The target is bacterial NADH-quinone oxidoreductase subunit C: MDGEAILGALQARFGGALAETHAHRGDHTALVERGALLDVLRHCRDDGALGFDMLADLTAVDYSKFPGREDGPRFEVVYHLLSVPHNHRLRVKVRVSEDDPVVPTASGLWPIADWFEREVWDMFGLRFAGHPNPKRLLLYEEFVGHPLRKDYPINRRQPLIGPKI

The starting nanobody, numbered sequentially along the chain: QVKLQESGGGLVQPGGSLRLSCASSVPNVRILRAGWYRQAPGKQRELVAGIISSGRTPYADSVKGRFTISRDDAKNTVFLQMNSLTTEDTAVYYCNALLTVGRKFGEYWGQGTQVTVSS

This is the structural model for those sequences.
């Protein structure tokens, strides 16, 4: 499908949950409400005409560093989706406030997302909640008694990596 | 047809180093994402290190500080420098890449290269 057809299909199915769509020089983007994010992503992956089998990248933007955007939600998470069988691409975005910096995990849809999400958490403090993939969820949740999970990253950075040794 | 070829595996003593290479058979590819995975006997394949077009390099916790992934776009090659190896690093290592060739993209896997850490 071309990018306009992809956006049209998402608009028809998710309507009010798509806050915005846009296209710039062949880069088609859907901005999605957080509450619908996982449903939109799952449909992108599972729909036969969309067939987004690859998550190429998962990034975040901190708008507090951008003039003219300080009044909106501080963070934006960007999902770069590719379909190998259809040779098409899509960006899906969700905006996240500093006050509630939680996004549902995509690691149950694309296992590679667990790695991207951990980097986004390290860089921005955005948490990715809920893991349909038990192995990746167990890595995070089985560390519940782990000091890094509970309070602060100090044990992750200090005792094991100890810079003076 | 695009193929990925790993090299640089072998037998090494604990504490030693190896450098794995993964090369594309076709020139003029663009790497959207590449990575190294490993599979030890009786275990599931796991991501070891990734490199993304933005330059970000996620690592498994078990290899952080010991392994470094890098790429040479002119040679269409991805490297994994492995230092301070332990017997727990023994596995078959696989290269994976999401590439663009012209206007088409595809996911490709190498055949794997054995790394054995043993005294």
């Amino acid at each position: 499908m071309d990018g306009e057809a992809i956006l049209g299909a998402l608009q028809a199915r998710f309507g009010g949950a798509l806050a915005e769509t846009h296209a710039h020089r062949g880069d088609h983007t859907a901005l999605v409400e957080r509450g619908a994010l996982l449903d939109v992503l799952r449909h992108c992956r599972d729909d036969g005409a969309l067939g987004f089998d690859m998550l190429a990248d998962l990034t975040a933007v901190d708008y507090s560093k951008f003039p003219g955007r300080e009044d909106g939600p501080r963070f934006e998470v960007v999902y770069h989706l590719l379909s190998v069988p259809h040779n098409h691409r899509l960006r899906v975005k969700v905006r996240v406030s500093e006050d509630d910096p939680v996004v549902p995990t995509a690691s149950g849809l694309w296992p590679i997302a667990d790695w991207f999400e951990r980097e986004v958490w390290d860089m921005f403090g955005l948490r990715f909640a809920g893991h349909p993939n038990p192995k990746r969820l167990l890595l995070y949740e089985e560390f519940v008694g782990h000091p890094l999970r509970k309070d602060y990253p100090i044990n992750r950075r200090q005792p094991l990596i100890g810079p003076k040794i | 047809q695009v193929k990925l070829q790993e090299s640089g595996g072998g037998l090494v003593q604990p504490g030693g180093s190896l450098r794995l290479s993964c090369a594309s058979s076709v020139p003029n590819v663009r790497i959207l994402r590449a990575g190294w995975y490993r599979q030890a006997p009786g275990k599931q394949r796991e991501l070891v290190a990734g490199i993304i077009s933005s330059g970000r390099t996620p690592y498994a916790d078990s290899v952080k500080g010991r392994f470094t992934i890098s790429r040479d776009d002119a040679k269409n090659t991805v490297f994994l420098q492995m230092n301070s190896l332990t017997t727990e690093d023994t596995a078959v290592y696989y290269c994976n890449a999401l590439l663009t060739v012209g206007r088409k993209f595809g996911e490709y896997w190498g055949q794997g290269t054995q790394v054995t850490v043993s005294s």

Every structure and binding effect here was computed rather than measured, so even the believable ones remain predictions.

The first design changed the nanobody's Tyr59 to Phe and Phe105 to Lys. Tyr59 only grazed the target's Trp115, while Phe105, in CDR3, lay against target Leu82, Asn87 and His88. It underperformed badly in silico, with no reliable binding mode. Lysine probably replaced the ring's surface poorly, though either mutation could have been responsible.

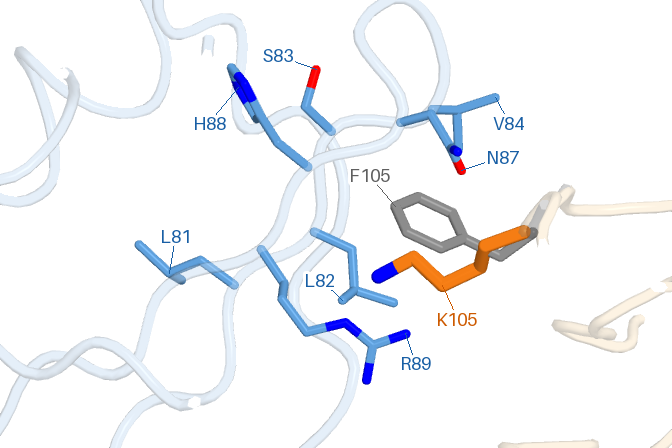
Phe105 to Lys overlaid on the earlier pose near Leu82, Asn87 and His88, with the old side chain gray, the new orange and the target blue. Dashes in these pictures mark polar contacts in a single prediction; the discussion ignores those that don't recur across predictions.

Next came Val29 to Ile, at a CDR1 position without lasting target contact, and Ile52 to Val, where CDR2 met the target's Phe116. The modelled interaction got much stronger, and this became the working design. Ile29 stayed clear, while Val52 touched target Asp57 and Phe116. The pose shifted, and the nanobody's Arg33 gained contact with Phe116 and a hydrogen bond to the target's Ala56 backbone. Smaller valine may have allowed closer seating, although its effect was not isolated.

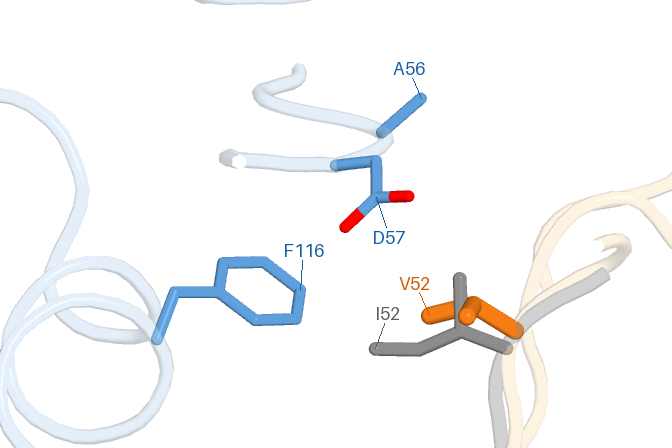
Ile52 to Val beside target Ala56, Asp57 and Phe116.

Leu32 to Trp was paired with Lys104 to Arg, replacing residues that brushed the target's Leu82 and Asn87, respectively. This was a far poorer predicted binder. Trp32 reached target Ala56, Leu82 and Arg89, and Arg104 hydrogen-bonded to the target's Val84 backbone. However, nanobody Arg33 lost its recent gains, and nanobody Arg30 approached target Arg89. That loss and the like-charge repulsion may have outweighed the new contacts.

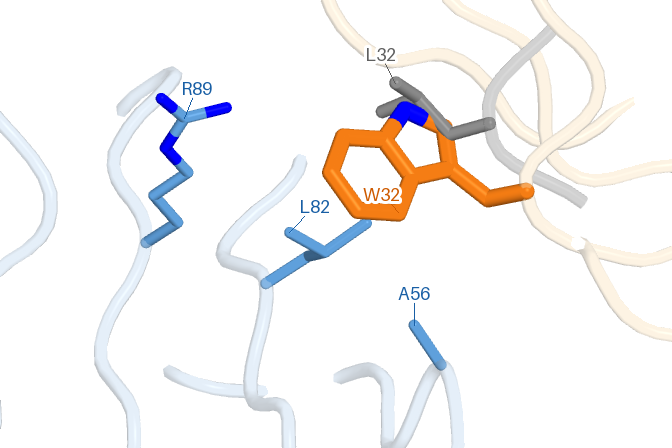
Leu32 to Trp with target Ala56, Leu82 and Arg89.

Another design combined Ile51 to Ala, which had no persistent target partner, with Phe105 to Ile, at the ring against target Leu82 and His88. It was greatly inferior by the score. Ile105 kept its backbone hydrogen bond to target Asn87 but traded His88 for Arg89. The pose moved, with the same Arg33 losses and Arg30 repulsion, so retaining a hydrophobic side chain was apparently not enough.

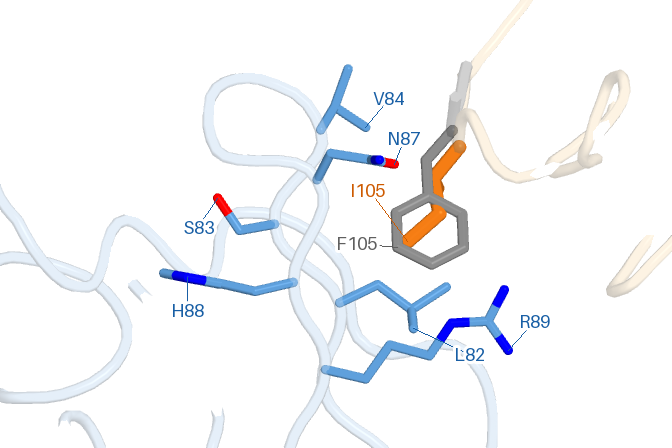
Phe105 to Ile among target Leu82, Asn87, His88 and Arg89.

Pro58 to Ala and Leu98 to Tyr altered residues resting on the target's Trp115 and on its Met54, Ala56 and Leu82, respectively. The modelled interaction weakened sharply, and no dependable pose emerged. Tyrosine may have been too large for that nonpolar strand surface, or removing proline may have loosened CDR2.

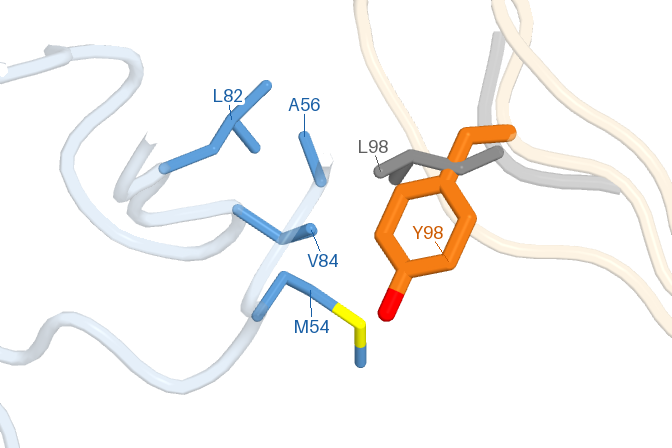
Leu98 to Tyr overlaid on the earlier pose near target Met54, Ala56 and Leu82.

Arg103 to Gly came with Phe105 to Leu. Both original residues hydrogen-bonded through their backbones to the target's Asn87. The pair underperformed heavily in silico and could not be placed with confidence. Every replacement of the Phe105 ring so far had accompanied a large drop, suggesting that its flat shape mattered.

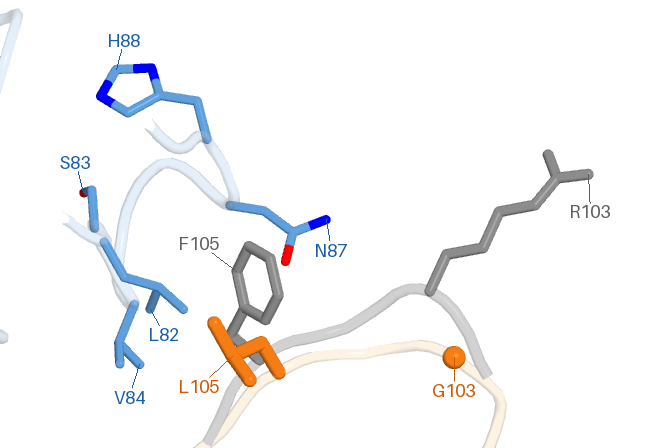
Phe105 to Leu and Arg103 to Gly overlaid on the earlier pose near target Leu82, Asn87 and His88.

Gly50 to Ile added bulk where CDR2 skimmed the target's Trp115, and Glu107 to Ile replaced a CDR3 contact with target Met54. A much poorer predicted binder resulted. The nanobody adopted a different pose, with Ile50 on target Trp115 and Phe116 and Ile107 just reaching target Leu148. The added bulk may have prevented the earlier fit.

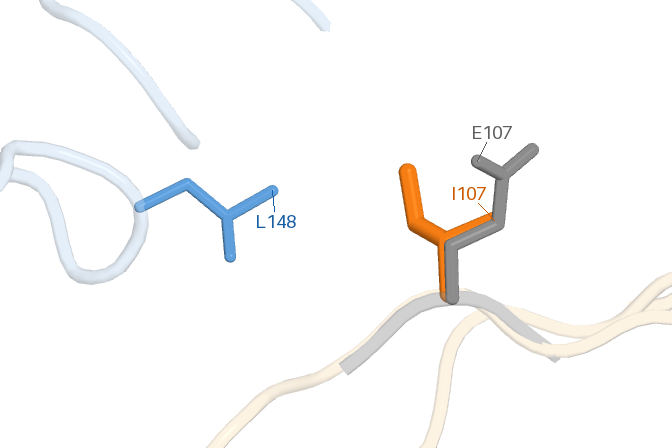
Glu107 to Ile near target Leu148, with the old binder overlaid on the new pose.

Val52 to Trp and Gly106 to Phe put rings where valine met the target's Asp57 and Phe116 and glycine grazed its Val84. By the score this was far inferior, and its placement was uncertain. Crowding at either site was a plausible cause.

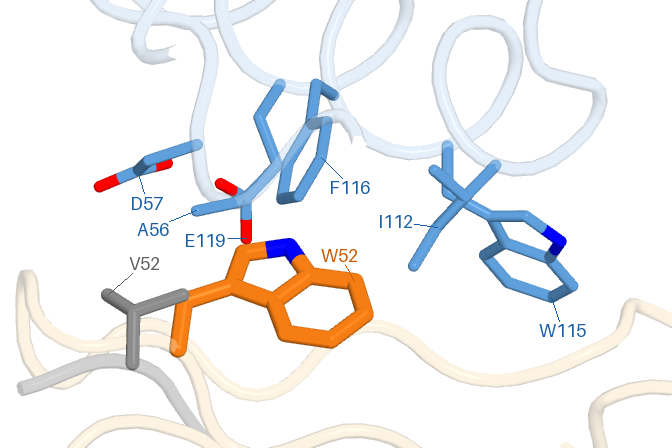
Val52 to Trp near target Asp57, Trp115 and Phe116.

Leu98 to Val and Glu107 to Arg changed two neighbours of the target's Met54, with Leu98 also covering target Ala56 and Leu82. The modelled interaction became much weaker. In a different pose, Val98 lost contact and Arg107 formed salt bridges with target Asp57 and Glu119. Those charge pairs apparently could not compensate for the abandoned nonpolar fit.

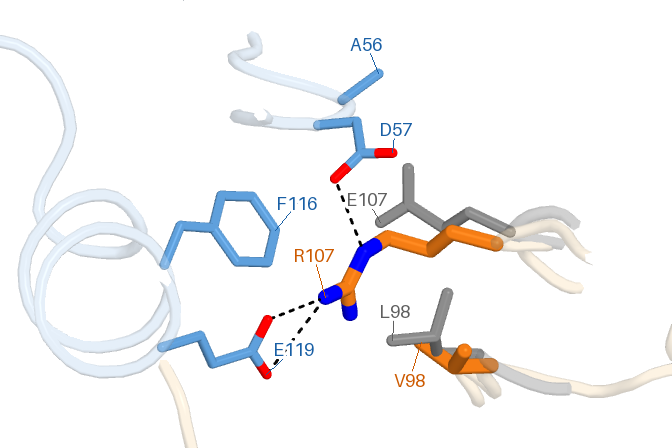
Glu107 to Arg and Leu98 to Val near target Asp57, Phe116 and Glu119, with the old binder overlaid on the new pose.

Pro58 to Asn was combined with Lys104 to Arg. The proline lay on the target's Trp115, and the lysine lightly touched its Asn87. This outperformed the working design in silico and replaced it. Asn58 stayed against Trp115 while hydrogen-bonding to its backbone and to target Glu119, and Arg104 settled against Asn87. Nanobody Asp61 lost its salt bridge to target Arg118. Asparagine can donate hydrogen bonds where proline cannot, which may have helped, though both mutations share the credit.

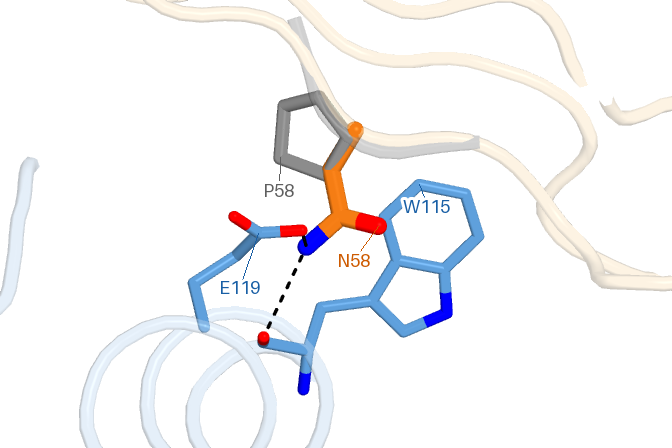
Pro58 to Asn beside target Trp115 and Glu119, with the old binder overlaid on the new pose.

Asn58 to His and Arg104 to Leu then revisited those contacts with the target's Trp115, Glu119 and Asn87. The design was a far poorer predicted binder, lacking a trustworthy pose. Histidine may not have reproduced the amide's hydrogen-bond geometry, and leucine offered Asn87 no polar group.

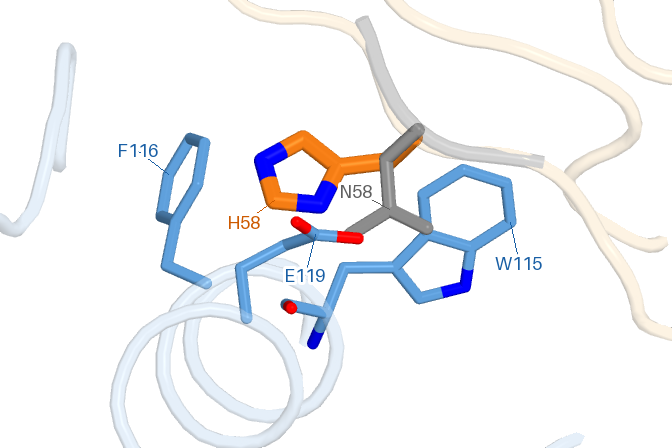
Asn58 to His overlaid on the earlier pose near target Trp115, Phe116 and Glu119.

The same two contacts were changed with Asn58 to Lys and Arg104 to Lys. The modelled interaction got far weaker, with no convincing arrangement. Lys104 had been tolerated earlier, so suspicion fell on Lys58, perhaps too long for the site despite the nearby negative charge of target Glu119.

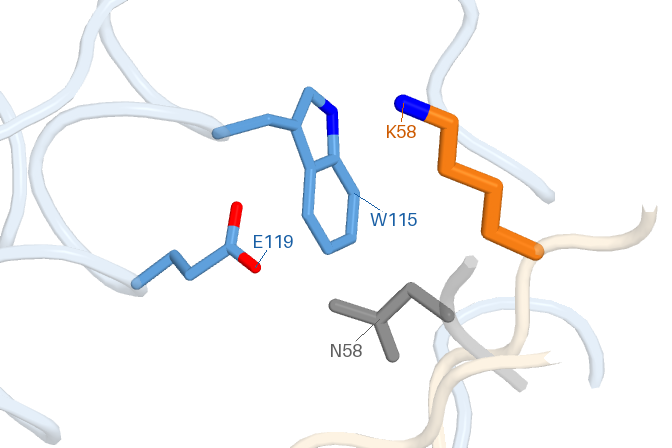
Asn58 to Lys near target Trp115 and Glu119.

Arg33 to Gly was tried with Phe105 to Trp. Arg33 hydrogen-bonded to the target's Leu55 and Ala56 backbones and touched its Ile112 and Phe116, while Phe105 sat among target Leu82, Asn87, His88 and Arg89. The result was vastly inferior by the score, and no pose was credible. Losing the arginine anchor could have sufficed, leaving tryptophan's own effect unclear.

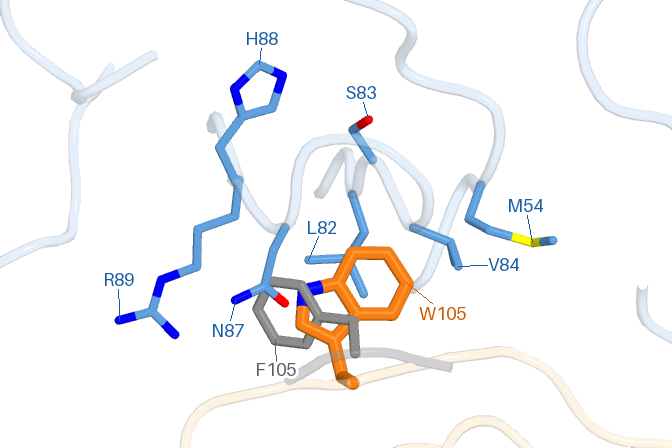
Phe105 to Trp overlaid on the earlier pose near target Leu82, His88 and Arg89.

Leu32 to Lys and Arg33 to Tyr replaced a glancing contact with the target's Leu82 and that same anchor. This design underperformed severely in silico, without a well-defined complex. Tyrosine probably could not mimic arginine's hydrogen bonds, and lysine may have been repelled by target Arg89.

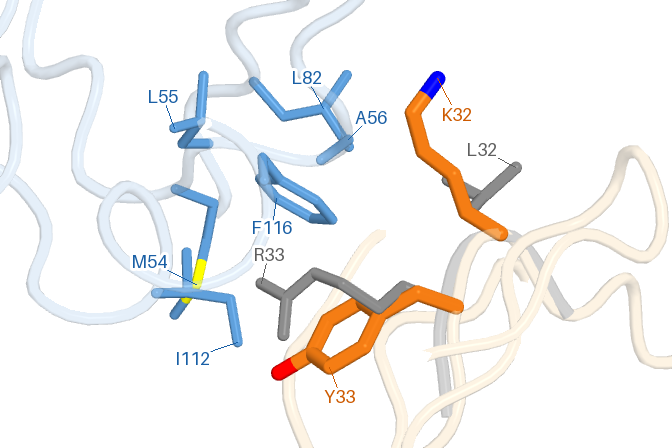
Arg33 to Tyr and Leu32 to Lys overlaid on the earlier pose near target Leu55, Ala56 and Leu82.

Arg104 to Lys, beside the target's Asn87, accompanied Gly106 to Glu, at the edge of its Val84. The modelled interaction weakened greatly, and the pose was unresolved. As with phenylalanine there, CDR3 may have needed glycine's small size or flexibility.

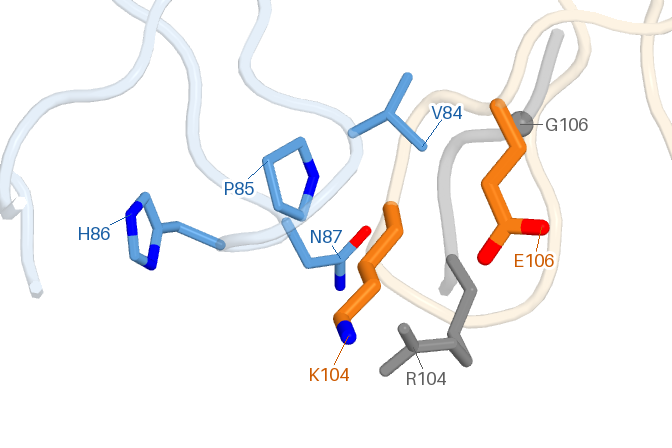
Arg104 to Lys and Gly106 to Glu overlaid on the earlier pose near target Val84, Pro85 and Asn87.

Leu32 to Trp, at the light contact with target Leu82, was paired with Arg103 to Gly, whose backbone bonded to target Asn87. This was a better predicted binder and became the working design. Trp32 lay against target Leu82 and Arg89, and Gly103 kept the hydrogen bond, which needs no side chain. Nanobody Arg33 and Phe105 gained contacts with target Ala56 and Val84, respectively. Both mutations had appeared in poorer designs, so their value seemed to depend on the surrounding sequence.

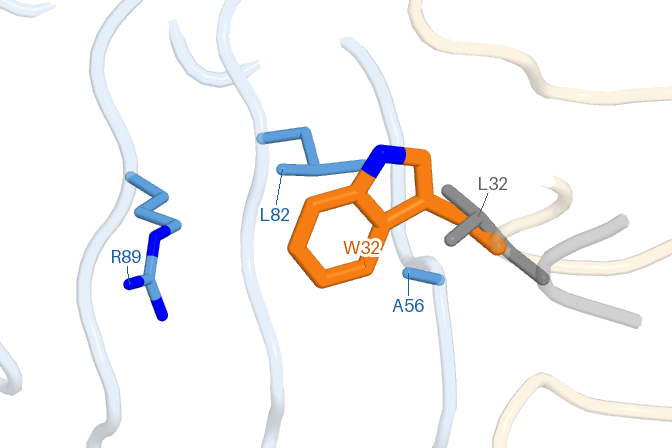
Leu32 to Trp beside target Ala56, Leu82 and Arg89.

That design was the best overall and far superior to the start by the score, with a confidently predicted interface. It carried Val29 to Ile, Leu32 to Trp, Ile52 to Val, Pro58 to Asn, Arg103 to Gly and Lys104 to Arg: QVKLQESGGGLVQPGGSLRLSCASSVPNIRIWRAGWYRQAPGKQRELVAGIVSSGRTNYADSVKGRFTISRDDAKNTVFLQMNSLTTEDTAVYYCNALLTVGGRFGEYWGQGTQVTVSS

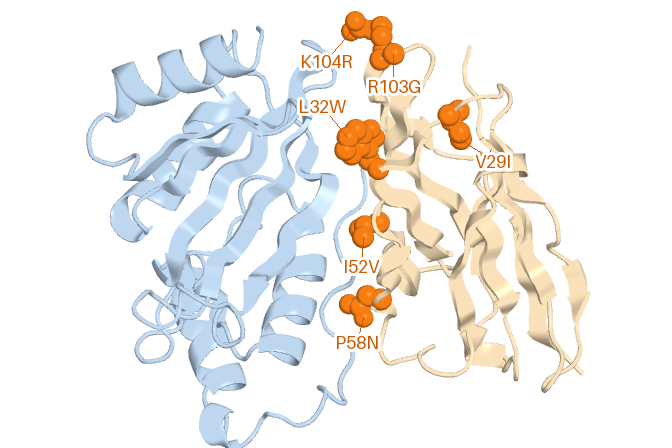
The final complex, with the target pale blue, the nanobody pale orange and the changed side chains as orange spheres.

On the target's strands, the predictions favor nonpolar cover from the nanobody: Leu98 over Met54, Ala56 and Leu82, Trp32 against Leu82 and Arg89, and Phe105 between Leu82 and His88. They also favor Arg33 bonding to the target's Leu55 backbone, and the CDR3 backbone at 103 and 105 bonding to its Asn87.

Around the target's helical Trp115 and Phe116, they favor modest side chains, namely the nanobody's Leu47, Val52 and Asn58. Complementary charges complete this side, with nanobody Arg56 pairing with target Asp57 and Glu119, and nanobody Asp61 again meeting target Arg118, although neither residue was varied.

The predictions argue against replacing the nanobody's Arg33, Leu98, Phe105 or Glu107, adding bulk at 50, 52 or 106, and bringing positive charge near target Arg89. Because mutations always came in pairs, these preferences are inferences rather than isolated effects.